Engineer: Our target is a polyketide cyclase from Paremcibacter congregatus, possibly a single domain of it. The site is a surface of helices and neighbouring loops, and the binder is a 73-residue minibinder.

Target sequence: MLTQEVVHSVSVTVSKNKDQVFNYIREGKNLSEWLVGTPDVTEISPGEYEASRVEIRYIFIESLPSSDPEGQDLVYFDVGAERDKMNRRIMAILSPVAAKENKMPQCHIELVAGRTSDMSDVRWQDVCDRHEAEIHNLKLILDR

Starting binder: GMTDEEIAAVARRVLEAARAQGRELTAPELINILVHKTDDEALRAWVEENLDDKGYIYDTLFKIWYRLVIKEQ

Analyst: All structures and outcomes here are computed predictions, and none comes from a measurement. The binder meets the target through the loop before its second helix, the start of that helix, and its fourth helix. Each candidate is built on and compared with the reference, meaning the best design so far.

Engineer: What about E24M with T26W? In the binder's loop, Glu24 touches target Leu140 and makes a backbone hydrogen bond to target Arg144, while Thr26 rests against target Asn137, Leu140 and Ile141.

Analyst: That candidate ranks far lower, with no reliable placement on the target. Tryptophan may be too large for threonine's niche, though the substitutions are not separated.

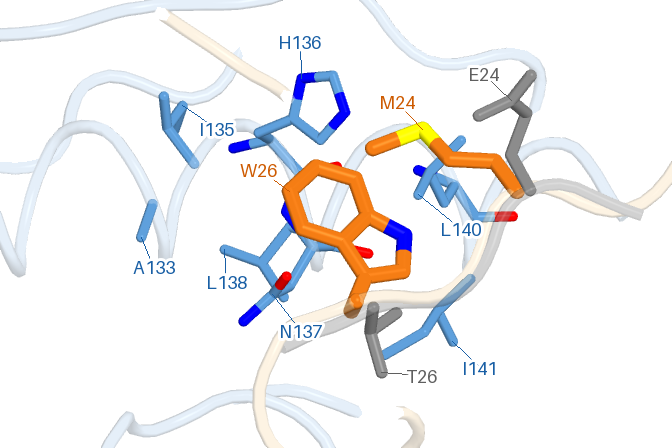
T26W and E24M overlaid on the earlier pose near target Asn137, Leu140 and Ile141, with old side chains gray, new ones orange and target residues blue. These views use one predicted model apiece and draw its polar contacts as dashes; the text follows the consensus of the predictions, so the two can differ.

Engineer: And A27F with D59I? Binder Ala27, in the second helix, hydrogen-bonds through its backbone to target Asn137. Binder Asp59, in the fourth, forms a salt bridge with target Arg130.

Analyst: The ranking is about level. Phe27 keeps the backbone bond and reaches target Val36, Ile59 only grazes Arg130, and binder Phe62 gains contact with target Asp129. Added packing may offset the lost salt bridge.

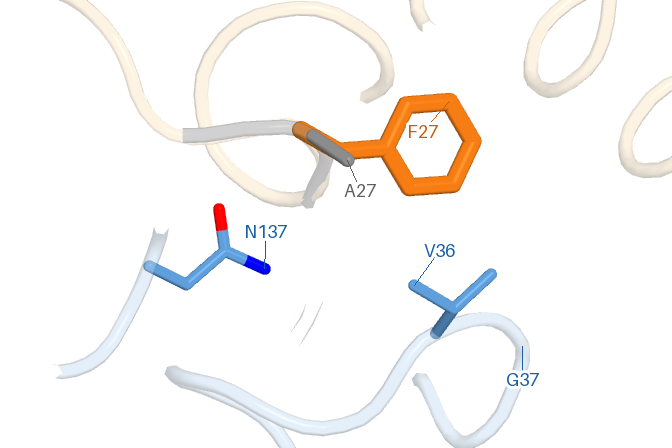
A27F with target Val36, Gly37 and Asn137.

Engineer: How do E29Q and F62Y fare together? The binder's second-helix Glu29 pairs with target Arg144, and its fourth-helix Phe62 sits against target Val36, Arg130 and Ala133.

Analyst: They rank far lower, and the binding arrangement becomes uncertain. Glutamine removes the salt bridge's negative charge, while tyrosine adds a hydroxyl where space may be tight. Either could be responsible.

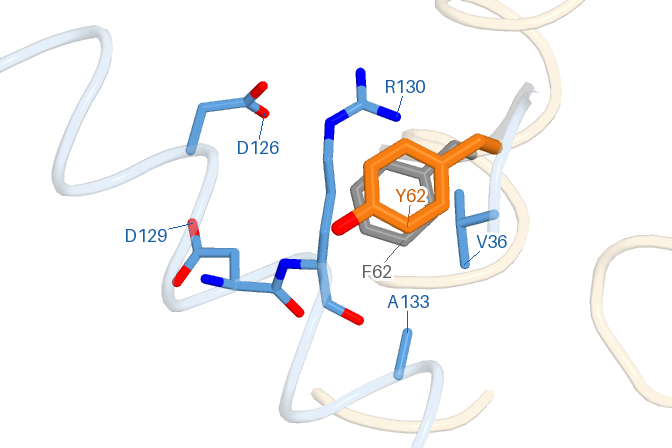
F62Y with target Val36, Arg130 and Ala133.

Engineer: What does F62D alone do, replacing that same ring with aspartate?

Analyst: It ranks lower. Asp62 still touches target Val36 and hydrogen-bonds to the backbone of target Gly37, but no longer packs against Arg130 or Ala133. Binder Tyr66 also loses its hydrogen bond to target Asp129, and binder Val69 its contact with target His136. The ring probably helps seat the whole helix.

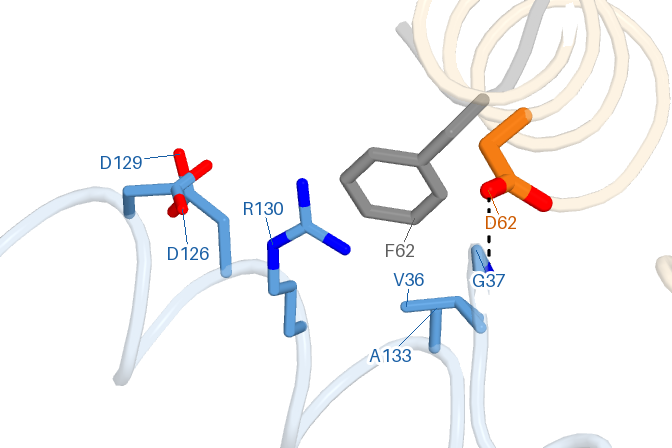
F62D with target Val36, Gly37, Arg130 and Ala133.

Engineer: What about E24S, at the loop position touching target Leu140 and Arg144?

Analyst: The rank is essentially unchanged. Serine keeps both the packing and the backbone bond, suggesting that glutamate's charge and length are dispensable.

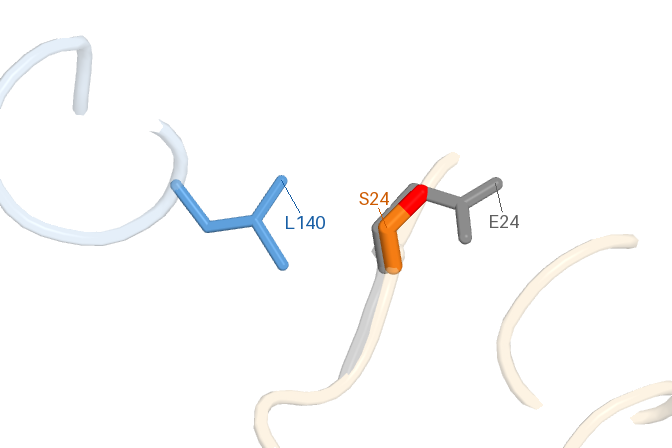
E24S beside target Leu140.

Engineer: And E24N, putting an amide at those same contacts?

Analyst: It ranks alongside the reference. Both contacts persist, as makes sense for a hydrogen bond that comes from the main chain.

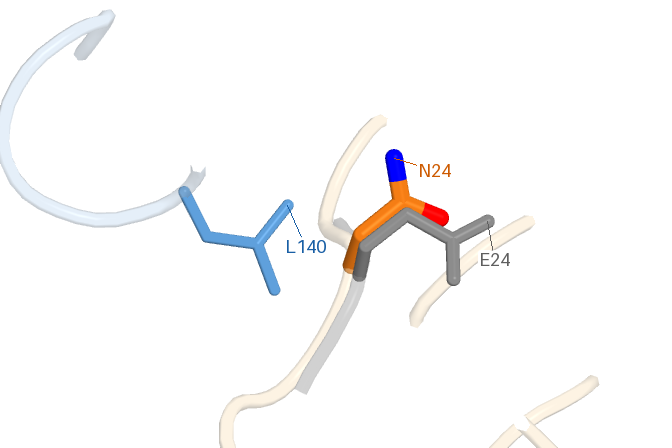
E24N beside target Leu140.

Engineer: Suppose E24L at that position comes with A27G, where alanine's backbone bonds to target Asn137?

Analyst: This pair ranks lower. Both positions keep their contacts, and binder Tyr58 gains one with target Gly37, so the contacts do not explain the drop. Glycine might loosen the second helix, but leucine's part cannot be excluded.

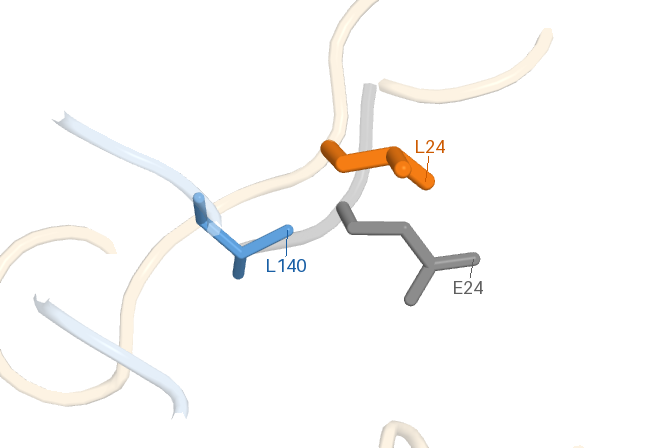
E24L beside target Leu140.

Engineer: How does F62Q do in place of the ring against target Val36, Arg130 and Ala133?

Analyst: It ranks lower, without a dependable pose. A flexible, polar amide is probably a poor replacement for a broad nonpolar face.

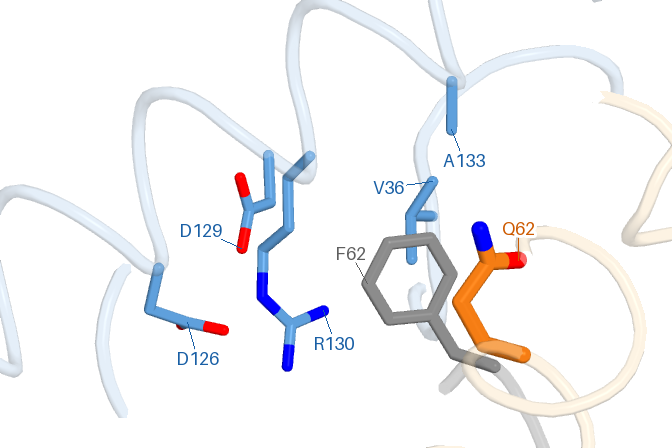
F62Q with target Val36, Arg130 and Ala133.

Engineer: And F62L, offering those neighbours an aliphatic side chain?

Analyst: Leucine ranks far lower, and the binder's position is again unresolved. Hydrophobicity alone seems insufficient, so phenylalanine's flat shape and reach likely matter.

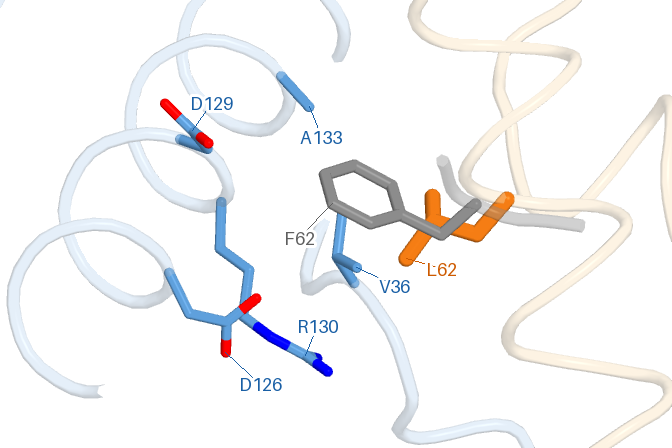
F62L with target Val36, Arg130 and Ala133.

Engineer: Further along the fourth helix, what about Y66K with V69L? Binder Tyr66 hydrogen-bonds to target Asp129 and Glu132 and lies against Asp129. Binder Val69 touches target His136.

Analyst: The candidate ranks far lower and has no trustworthy pose. Lysine complements the acids in charge but may not replace the ring's packing, or leucine may crowd the histidine.

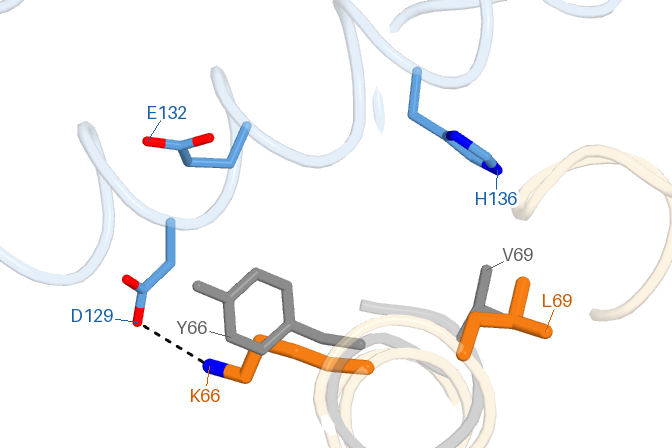
Y66K and V69L with target Asp129, Glu132 and His136.

Engineer: What happens with N32K and W65Y? The binder's second-helix Asn32 has no lasting target contact, and its fourth-helix Trp65 lies against target Ala133 and His136.

Analyst: Together they rank far higher, and both enter the reference. Lys32 makes no steady contact either, Tyr65 just brushes target His136, Asn137 and Leu140, and binder Ile70 gains packing against target Ala133. A smaller ring may let the helix settle better, or lysine may favor the binder's helical fold. Neither can take the credit alone.

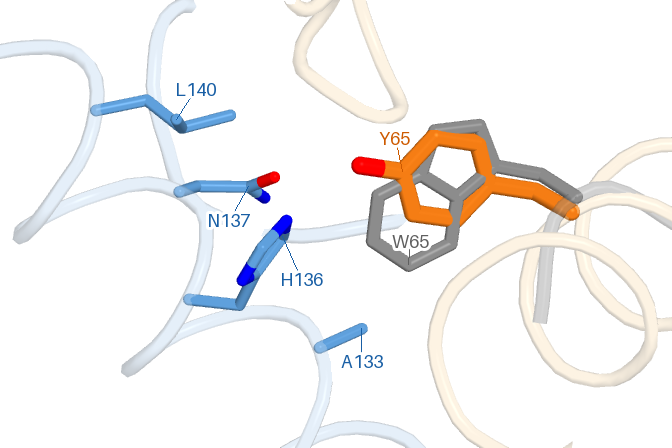
W65Y with target Ala133, His136, Asn137 and Leu140.

Engineer: On that reference, what about A27R with Y66W? Binder Ala27 has its backbone bond to target Asn137, and binder Tyr66 both packs against and hydrogen-bonds to target Asp129 and Glu132.

Analyst: The result ranks far lower, with no convincing placement. Both side chains grow, so crowding at either position is plausible.

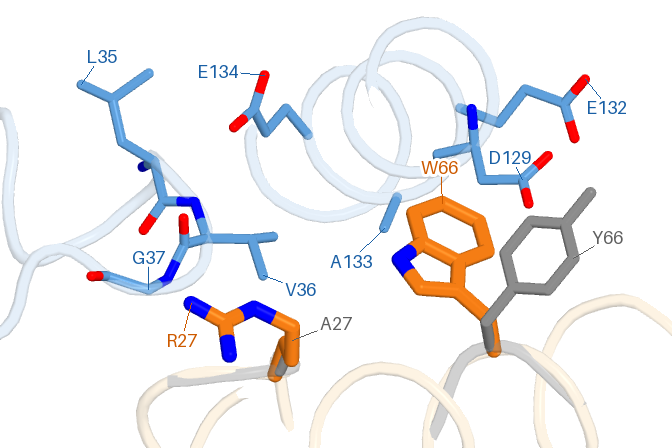
Y66W and A27R overlaid on the earlier pose near target Val36, Asp129 and Glu132.

Engineer: And R23Y? Arg23, in the binder's loop, sits near target Arg144, another positive charge.

Analyst: The ranking hardly moves. Tyrosine removes the like-charge pairing, lies against Arg144 and hydrogen-bonds to it. The contacts do not explain why this brings no gain, and Arg23 stays.

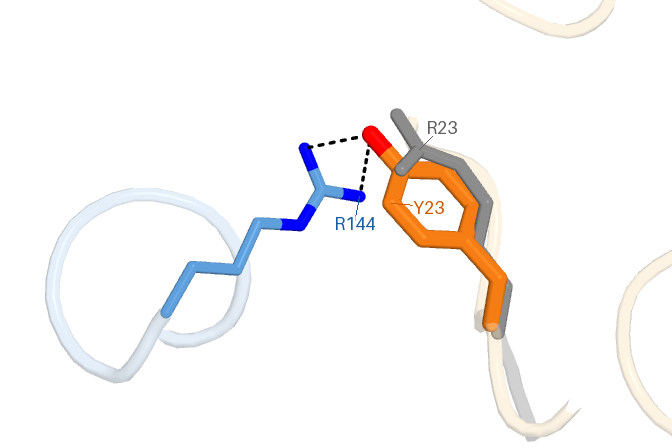
R23Y beside target Arg144.

Engineer: What does I31F do? Ile31, in the binder's second helix, makes no consistent contact with the target.

Analyst: It ranks higher and becomes the reference. Phe31 reaches target Val36, and binder Tyr65 now rests against target Ala133. The longer aromatic side chain probably covers nonpolar loop surface that isoleucine cannot reach.

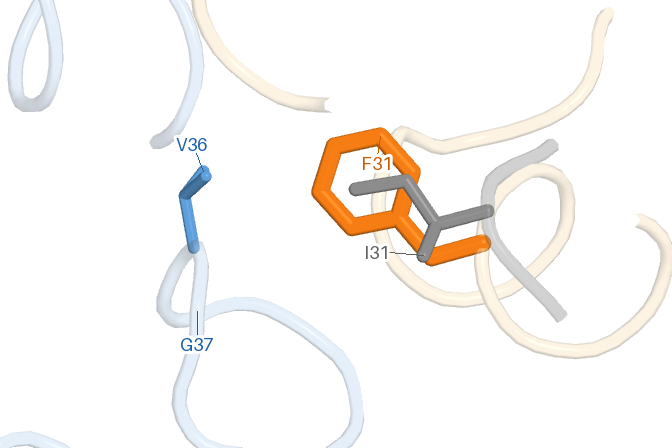
I31F with target Val36 and Gly37.

Engineer: How about E48K with Y66F? The binder's third-helix Glu48 has no regular target partner, while its Tyr66 engages target Asp129 and Glu132.

Analyst: They roughly tie with the reference and are not kept. Lys48 finds no steady partner. Phe66 still packs against Asp129, but the hydrogen bonds go, as does the packing of binder positions 66 and 70 against Glu132. The ring may matter more than its hydroxyl, unless lysine masks a loss.

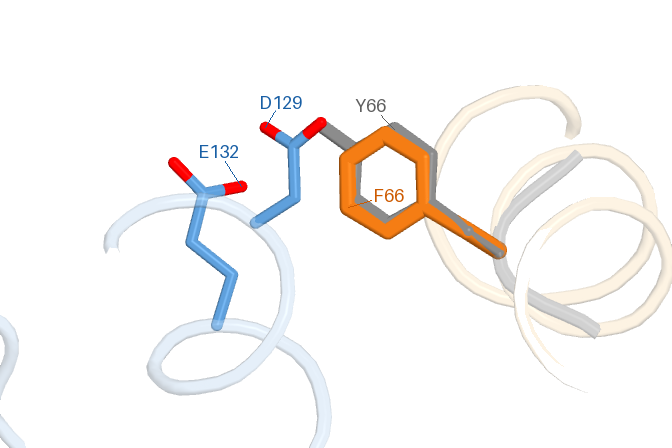
Y66F with target Asp129 and Glu132.

Engineer: And F31I with Q73T? Binder Phe31 contacts target Val36, and the binder's terminal Gln73 only skims target His136.

Analyst: That combination ranks lower. Neither new residue holds a target contact, and binder Tyr65 loses target Ala133. This mirrors the gain from I31F alone, so losing the ring is the likely cause, though Q73T may contribute.

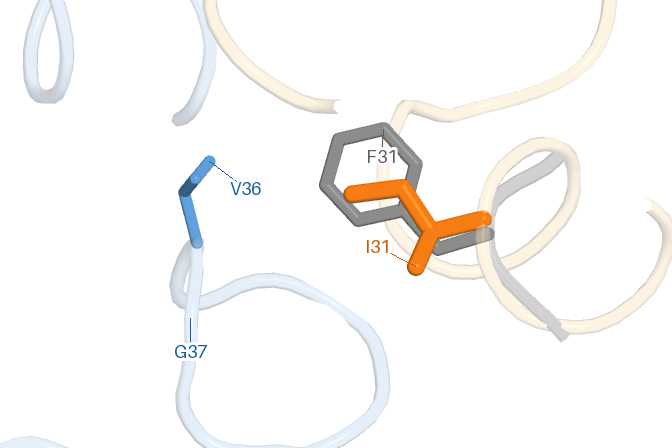
F31I with target Val36 and Gly37.

Engineer: What about P28M? Pro28, early in the binder's second helix, sits against target Glu33 and Trp34.

Analyst: It ranks about even, so proline stays. Methionine keeps Glu33 and trades Trp34 for target Val36 and Pro39. Binder Ala27 gains target Val36, binder Tyr58 gains target Gly37, and binder Asp59 forms a salt bridge with target Arg53, while binder Phe62 loses target Ala133. The contacts seem to shift toward the target's loops without net benefit.

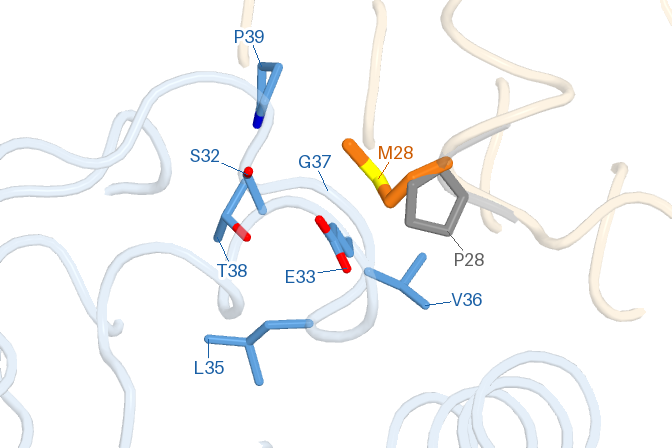
P28M with target Glu33, Val36 and Pro39.

Engineer: Which design comes out best overall?

Analyst: The one carrying N32K, W65Y and I31F. It ranks far higher than the start, and its interface is predicted with confidence.

Final binder: GMTDEEIAAVARRVLEAARAQGRELTAPELFKILVHKTDDEALRAWVEENLDDKGYIYDTLFKIYYRLVIKEQ

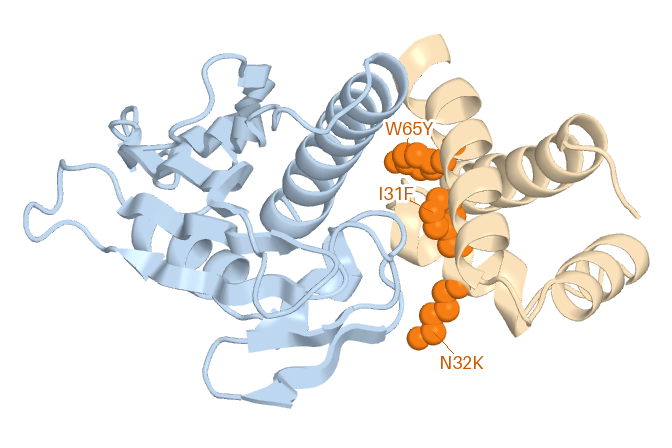
The whole final complex, with the target pale blue, the binder pale orange and the side chains changed by I31F, N32K and W65Y as orange spheres.

Engineer: So what does this target want from a binder?

Analyst: The predictions favor phenylalanine at binder positions 31 and 62, both against target Val36, with Phe62 also reaching target Asp129, Arg130 and Ala133. They favor binder Tyr65 over tryptophan, at least alongside Lys32, and tyrosine or possibly phenylalanine at binder position 66, facing target Asp129.

Around these rings, the best design keeps a compact Thr26 against target Asn137, Leu140 and Ile141, and aliphatic Val69 and Ile70 against target His136. Its Pro28 meets target Glu33 and Trp34, its Tyr58 meets target Pro39, and its acidic Glu29 and Asp59 pair with target Arg144 and Arg130, although none of these is individually shown to be essential. Binder positions 24 and 27 supply backbone hydrogen bonds, and position 24 accepts small polar side chains.

The predictions argue against aspartate, glutamine or leucine at binder position 62. Paired substitutions also suggest caution with tryptophan at 26, glycine or arginine at 27, glutamine at 29, tyrosine at 62, lysine or tryptophan at 66, and leucine at 69. Extra contacts alone do not ensure better predicted binding, which appears to depend most on rings of a fitting size around target Val36 and Ala133.